Mutating a nanobody against the chaperone NapD

The starting design is a nanobody modelled against NapD from Campylobacter ureolyticus, with all three CDR loops resting on a helix and its neighbouring strands.

Target sequence: MNISSLVVNLIDKNGLNLAIENLNKIKNCEVIAHQNNQIVVVLECESFDEQIKTFKEIECLENVKEACMVYNYEDSDVSLKQNFIDEVLNKELKAGVIKYSGNVKV

Starting nanobody: QLQLVESGGGLVQAGGSMRLSCAASGFSDSYIIGWHRQAPGKQRELVAKIADDLTSYDDSVKGRFTISRDNTKNTVYLQMNSLKVEDTAVYYCAALLLVGYRTERYWGQGTQVTVSS

Computed backbone of the complex, before any changes:
């Protein structure tokens, strides 16, 4: 099992809600946070090949400028998944929080 | 050595057609090719992407531009039809790769497309 995170950068932040809906339809993809034109997703895939396929699907969605894979973790332990999510949220929120103070809804 | 080389740019009248080529060398099968463009005084913007059989287009070029790939030559094409003056820009080929669970983007040198009225 591979757990990874992507930061999805949108072309138009006004399409945020639609972008979240489209991401949530993708198998193995869970939206965990968003801020402005960026959406943070977690991929939970059974294999690296499935992870690559999912990444390509996300990159080719409407309104997606780019998706940047930030972190990858191979583990079947559920408790490590939560630590990974918390670490990703902490890093990505700090990168975007310099100008804004806010919490990310999970 | 990872390289992207664009070709096919030039001068064309509005309503005309042009095909850009992006020759990619040293890349694995795990990359996404995109075309971006930068008009004078503007930011570089995404035009089209291709990953395997998946494609996406900016709304401004849908129905006029077609991105395609020849895997036997590691070459990606951008067929541009019904060209408009506002399509005038430097067009860049870019590759997005997964390297050690990171994404990395590589850029070509760019090719000028000028659409005259």
């Amino acid at each position: 099992m591979n757990i990874s995170s992507l930061v999805v950068n949108l072309i138009d932040k006004n399409g945020l809600n639609l972008a979240i809906e489209n991401l949530n339809k993708i198998k193995n993809c869970e939206v965990i946070a968003h801020q402005n034109n960026q959406i943070v997703v977690v991929l939970e895939c059974e294999s690296f090949d499935e992870q690559i396929k999912t990444f390509k699907e996300i990159e080719c969605l409407e309104n997606v400028k780019e998706a940047c894979m930030v972190y990858n973790y191979e583990d079947s332990d559920v408790s490590l998944k939560q630590n990974f999510i918390d670490e990703v949220l902490n890093k990505e929120l700090k990168a975007g929080v310099i100008k804004y103070s806010g919490n990310v809804k999970v | 050595q990872l390289q992207l080389v664009e070709s096919g740019g030039g001068l064309v009248q509005a309503g005309g057609s042009m095909r850009l080529s992006c020759a990619a060398s040293g890349f694995s099968d795990s990359y996404i090719i995109g075309w971006h463009r930068q008009a004078p005084g503007k930011q570089r913007e995404l035009v089209a992407k291709i990953a395997d059989d998946l494609t996406s287009y900016d709304d401004s070029v849908k129905g006029r531009f077609t991105i395609s790939r020849d895997n036997t030559k590691n070459t990606v094409y951008l067929q541009m039809n019904s060209l408009k003056v506002e399509d005038t820009a430097v067009y860049y080929c870019a590759a997005l790769l997964l390297v050690g669970y990171r994404t990395e983007r590589y850029w070509g040198q760019g090719t000028q497309v000028t659409v005259s009225s």

Numbering runs sequentially along each chain, not by an antibody scheme. The nanobody's Ile32, Leu96, Leu98 and Thr103 surround Phe55 on the target helix, while its Lys49, Asp52, Lys62 and Arg105 form salt bridges with target Glu59, Lys56, Glu62 and Glu66, respectively. All structures and binding outcomes here are computed, not measured. Each step mutates the working design, meaning the best nanobody so far, and is compared with it.

1. Ser30Asp/Ile32Val/Glu104Gln gives a better predicted binder, which becomes the working design. In CDR1, Ser30 only grazes target Ile52, whereas Asp30 packs against it and forms a salt bridge with target Lys56. The smaller Val32 keeps target Lys56 and Glu59 but loses Phe55 in this model, and position 104 has no steady contact either way. The new charge pair may help, though its effect is not isolated.

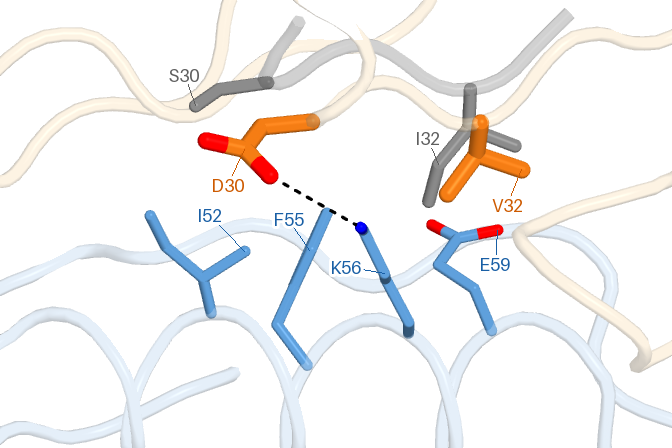
Ile32Val and Ser30Asp, with old side chains in gray, new ones in orange, and target Ile52, Phe55, Lys56 and Glu59 in blue. Only one of the repeated predictions is pictured each time, with dashes for its possible hydrogen bonds; some don't hold up in repeat predictions, and the text doesn't count them.

2. Tyr31Met/Ser56Asp makes a poorer predicted binder and is set aside. Position 31 still only brushes target Lys56, and position 56 in CDR2 still rests on target Cys60. These contacts do not explain the drop, although an aspartate may be unwelcome near target Glu59 and Glu62.

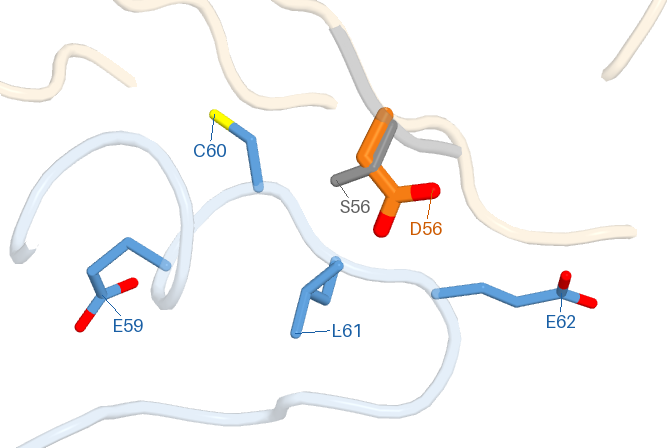
Ser56Asp beside target Glu59, Cys60, Leu61 and Glu62.

3. With Ala51Glu/Tyr101Val, the nanobody is a far poorer predicted binder. It cannot be placed reliably on NapD, so its new contacts are unknown. Glutamate may crowd the spot where the small Ala51 meets target Lys56, and valine lacks the reach of Tyr101, which lies against target Asn72.

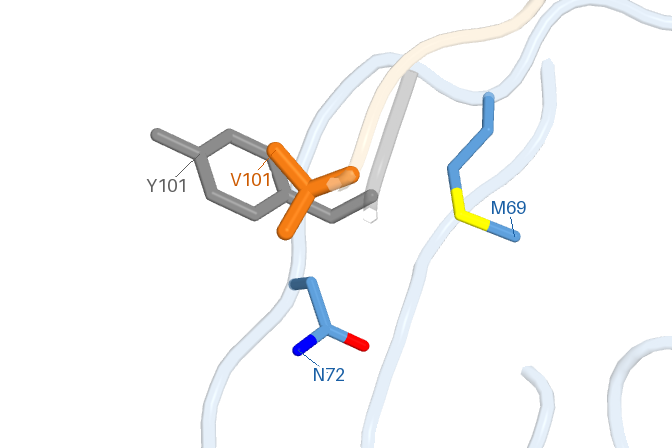
Tyr101Val overlaid on the earlier design's pose, near target Met69 and Asn72.

4. Leu54Tyr/Tyr101Arg yields a poorer predicted binder. Tyr54 keeps leucine's contacts with target Glu57 and Cys60, adds Lys56 and hydrogen bonds to Glu57. Arg101, however, only skims the target from Met69 to Asn72, where tyrosine packs on Asn72. That loss may outweigh the added contacts in CDR2.

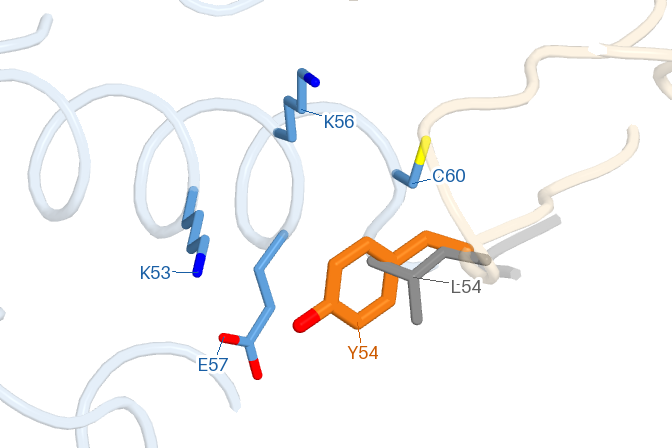
Leu54Tyr with target Lys53, Lys56, Glu57 and Cys60.

5. Leu96Met/Gln104Glu produces a better predicted binder, and both mutations carry forward. In CDR3, Met96 covers target Phe55 and Glu59 just as leucine does, and the restored Glu104 makes no steady contact. The nanobody's Leu98 also picks up target Gln51, so the loop may settle more snugly.

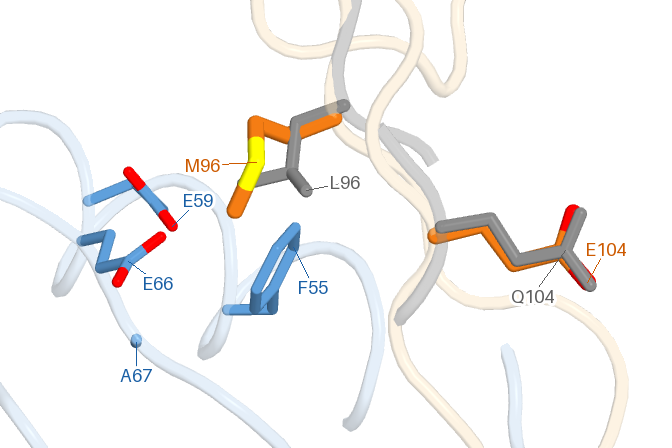
Leu96Met and Gln104Glu with target Phe55, Glu59, Glu66 and Ala67.

6. Lys49Tyr/Ile50Trp/Tyr101Ile is a much poorer predicted binder, with no dependable placement. In the working design, Lys49 pairs with target Glu59 and hydrogen bonds to the backbone of Glu59, Val64 and Lys65, a network that a neutral tyrosine is unlikely to reproduce. The variant also adds bulk at the peripheral position 50 and removes Tyr101, which now hydrogen bonds to target Glu74.

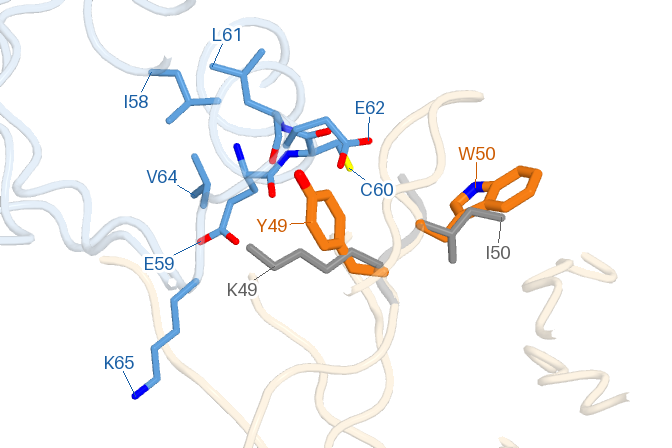
Lys49Tyr and Ile50Trp laid onto the earlier pose, near target Glu59, Cys60, Val64 and Lys65.

7. Asp30Met/Ala51Trp/Ser56Trp leaves a far poorer predicted binder whose position on NapD is uncertain. The nanobody's Ala51 and Ser56 sit directly against target Lys56 and Cys60, so there may be no room for two tryptophans. Replacing Asp30, which touches target Ile52, could also contribute.

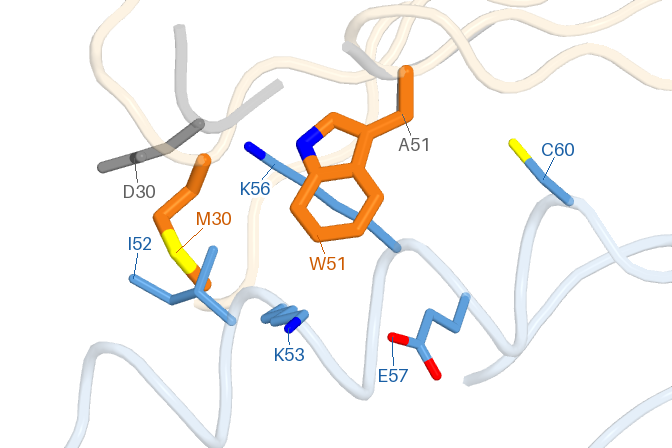
Ala51Trp and Asp30Met superimposed on the earlier pose, with target Ile52, Lys56 and Cys60.

8. After Asp29Ser/Val32Trp/Tyr101Ile, the design is a much poorer predicted binder. Ser29 loses the backbone hydrogen bond that Asp29 makes to target Lys56, and Ile101 keeps target Asn72 but gives up Phe48 and Glu74. Trp32 touches target Phe55, Lys56 and Glu59, as Val32 now does. Packing elsewhere on target Gln51, Ile52 and Cys68 is lost, suggesting that the large ring may displace its neighbours.

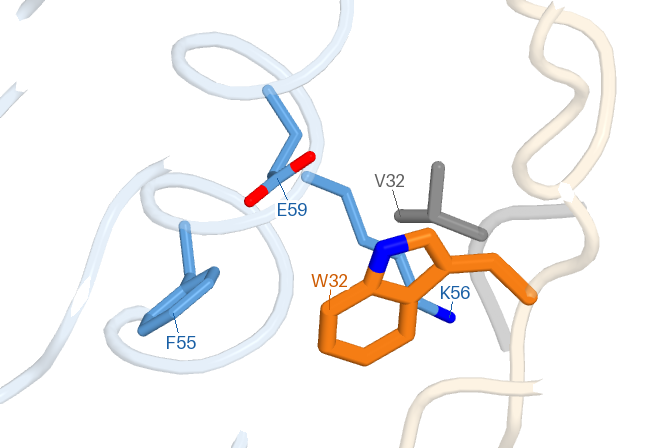
Val32Trp against target Phe55, Lys56 and Glu59.

9. Lys49Arg/Leu98Ile/Thr103Val gives a far poorer predicted binder, without a trustworthy model of the complex. Each swap is conservative, but each alters a well-connected residue: Lys49 bonds to the target backbone, Leu98 spans target Gln51, Ile52, Phe55 and Met69, and Thr103 hydrogen bonds to the backbone of target Met69. Keeping a similar charge or size seems insufficient when all three change together.

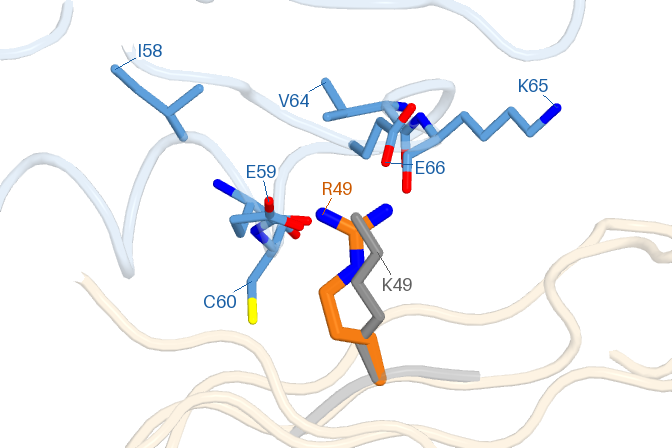
Lys49Arg placed on the earlier pose, among target Glu59, Val64, Lys65 and Glu66.

10. Ser56Ile/Leu97Phe/Leu98Ile results in a much poorer predicted binder. Ile56 extends from target Cys60 to Leu61 and Glu62, while position 97 still hardly reaches target Phe55. Ile98 trades target Gln51 and Ile52 for Phe48, and the nanobody's Asp29 loses its hydrogen bond to target Lys56. The extra hydrophobic bulk may shift the fit along the helix.

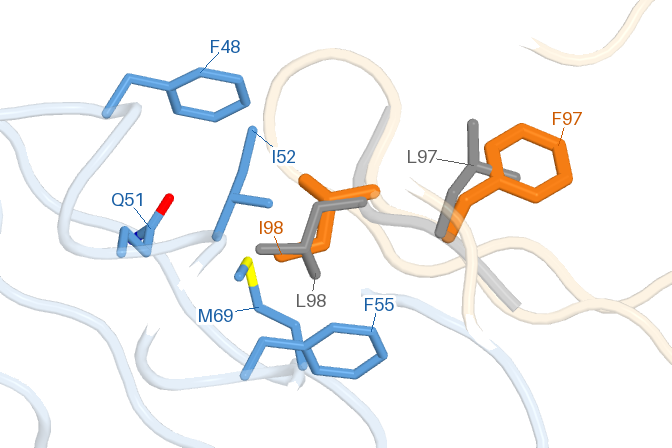
Leu98Ile and Leu97Phe with target Phe48, Gln51, Ile52, Phe55 and Met69.

11. With Ser56Arg/Tyr101Leu/Arg105Trp comes a far poorer predicted binder, for which no reliable binding mode emerges. Tryptophan cannot replace Arg105's salt bridge to target Glu66, nor can leucine supply Tyr101's hydrogen bond to target Glu74. Arginine is also much longer than the serine beside target Cys60. Any of these could matter.

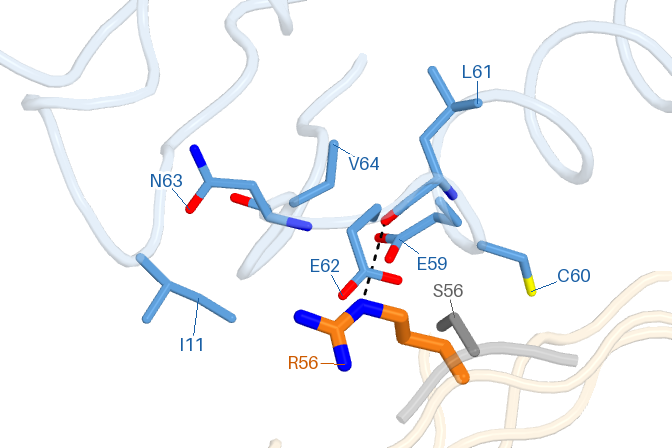
Ser56Arg near target Ile11, Cys60, Leu61 and Glu62.

12. Met96Ala/Arg105Lys is a better predicted binder and takes over as the working design. Lys105 preserves the salt bridge to target Glu66, while Ala96 only grazes target Phe55 and Glu59, which methionine packs against. The contacts offer no clear reason for the gain, but a large side chain at position 96 appears unnecessary.

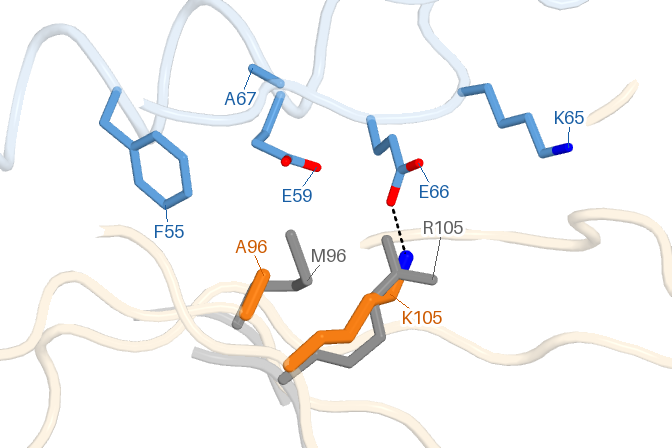
Met96Ala and Arg105Lys with target Phe55, Glu59 and Glu66.

13. Leu98Ile/Arg102Glu leaves predicted binding about the same, so the working design stays. Ile98 holds target Gln51, Phe55 and Met69 but lets go of Phe48 and Ile52. Position 102 scarcely meets target Met69 with either charge. Isoleucine therefore seems tolerable at 98, at least in this pairing.

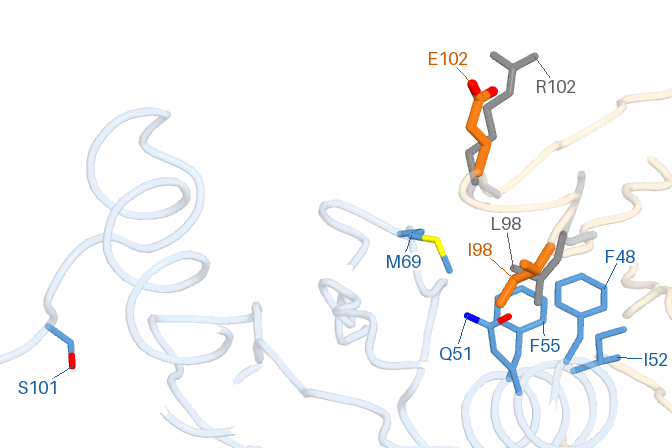
Leu98Ile and Arg102Glu with target Phe48, Gln51, Ile52, Phe55 and Met69.

14. Ser56Asp/Leu98Ile makes a far poorer predicted binder that finds no convincing position on NapD. Steps 2 and 13 cast more suspicion on the aspartate, which replaces the serine on target Cys60. Both of those steps include another mutation, however, and the larger drop here may reflect the combination.

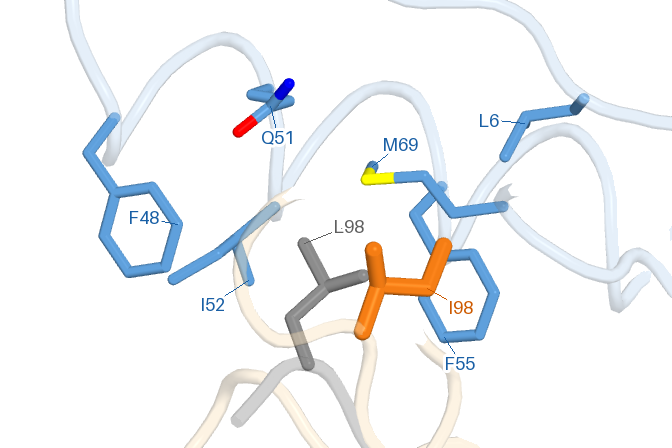
Leu98Ile overlaid on the earlier pose, near target Phe48, Ile52, Phe55 and Met69.

15. Lys49Phe/Asp52Arg turns the nanobody into a much poorer predicted binder, too uncertain in placement to assign contacts. Phenylalanine cannot make Lys49's polar bonds, and arginine puts a positive charge where Asp52 pairs with target Lys56. Losing both CDR2 salt bridges is a plausible cause.

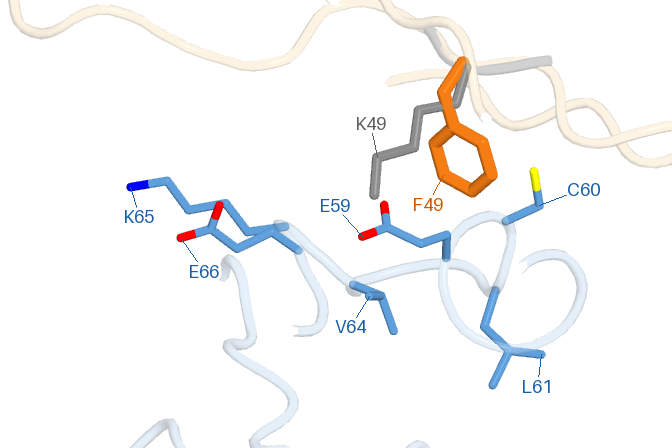
Lys49Phe laid onto the earlier pose, beside target Glu59, Cys60, Val64 and Lys65.

16. Ile50Val/Asp52Leu is a far poorer predicted binder. Position 50 stays at the fringe of target Cys60, but Leu52 loses both the packing and the salt bridge that aspartate makes with target Lys56. That loss is the likelier explanation, although neither mutation is tested alone.

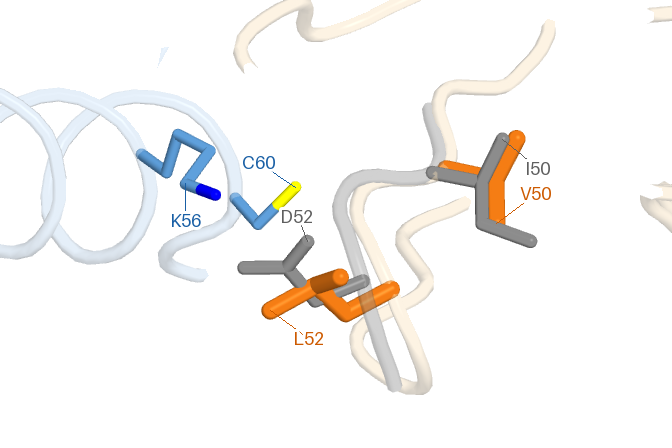
Asp52Leu and Ile50Val with target Lys56 and Cys60.

The best design overall comes from step 12. It differs from the start by Ser30Asp/Ile32Val/Leu96Ala/Arg105Lys and is a far better predicted binder, with a confidently modelled interface.

Final nanobody: QLQLVESGGGLVQAGGSMRLSCAASGFSDDYVIGWHRQAPGKQRELVAKIADDLTSYDDSVKGRFTISRDNTKNTVYLQMNSLKVEDTAVYYCAAALLVGYRTEKYWGQGTQVTVSS

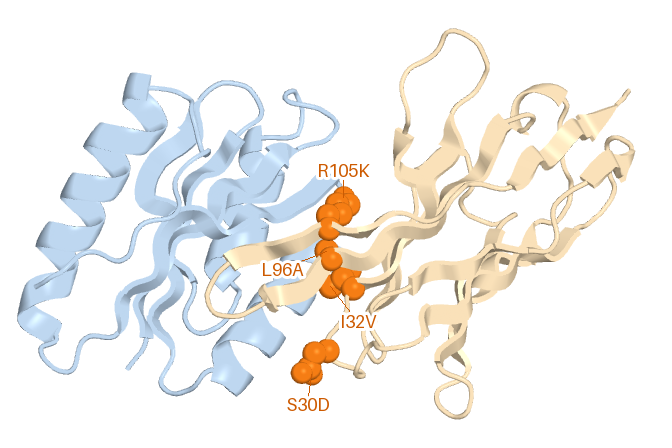
The final complex, with NapD in pale blue, the nanobody in pale orange and side chains that differ from the start as orange spheres.

What does NapD want from a binder? The predictions favor matched charges around a hydrophobic patch. The nanobody's Lys49 engages target Glu59 and the nearby backbone, its Asp52 pairs with target Lys56, and its positive residues at 62 and 105 meet target Glu62 and Glu66. Its Leu98 and Thr103 cover target Phe55 and Met69, while its Tyr101 offers a ring to target Phe48 and Asn72 and a hydrogen bond to Glu74. In CDR1, Asp29, Asp30 and a compact Val32 line the target helix.

The predictions also favor small, neutral side chains at nanobody positions 51 and 56, and alanine suffices at 96. They disfavor designs that replace Lys49, Asp52 or Tyr101, put tryptophan at 32, or add bulk or charge at 51 and 56. Because every step combines mutations, these preferences for individual positions remain inferences.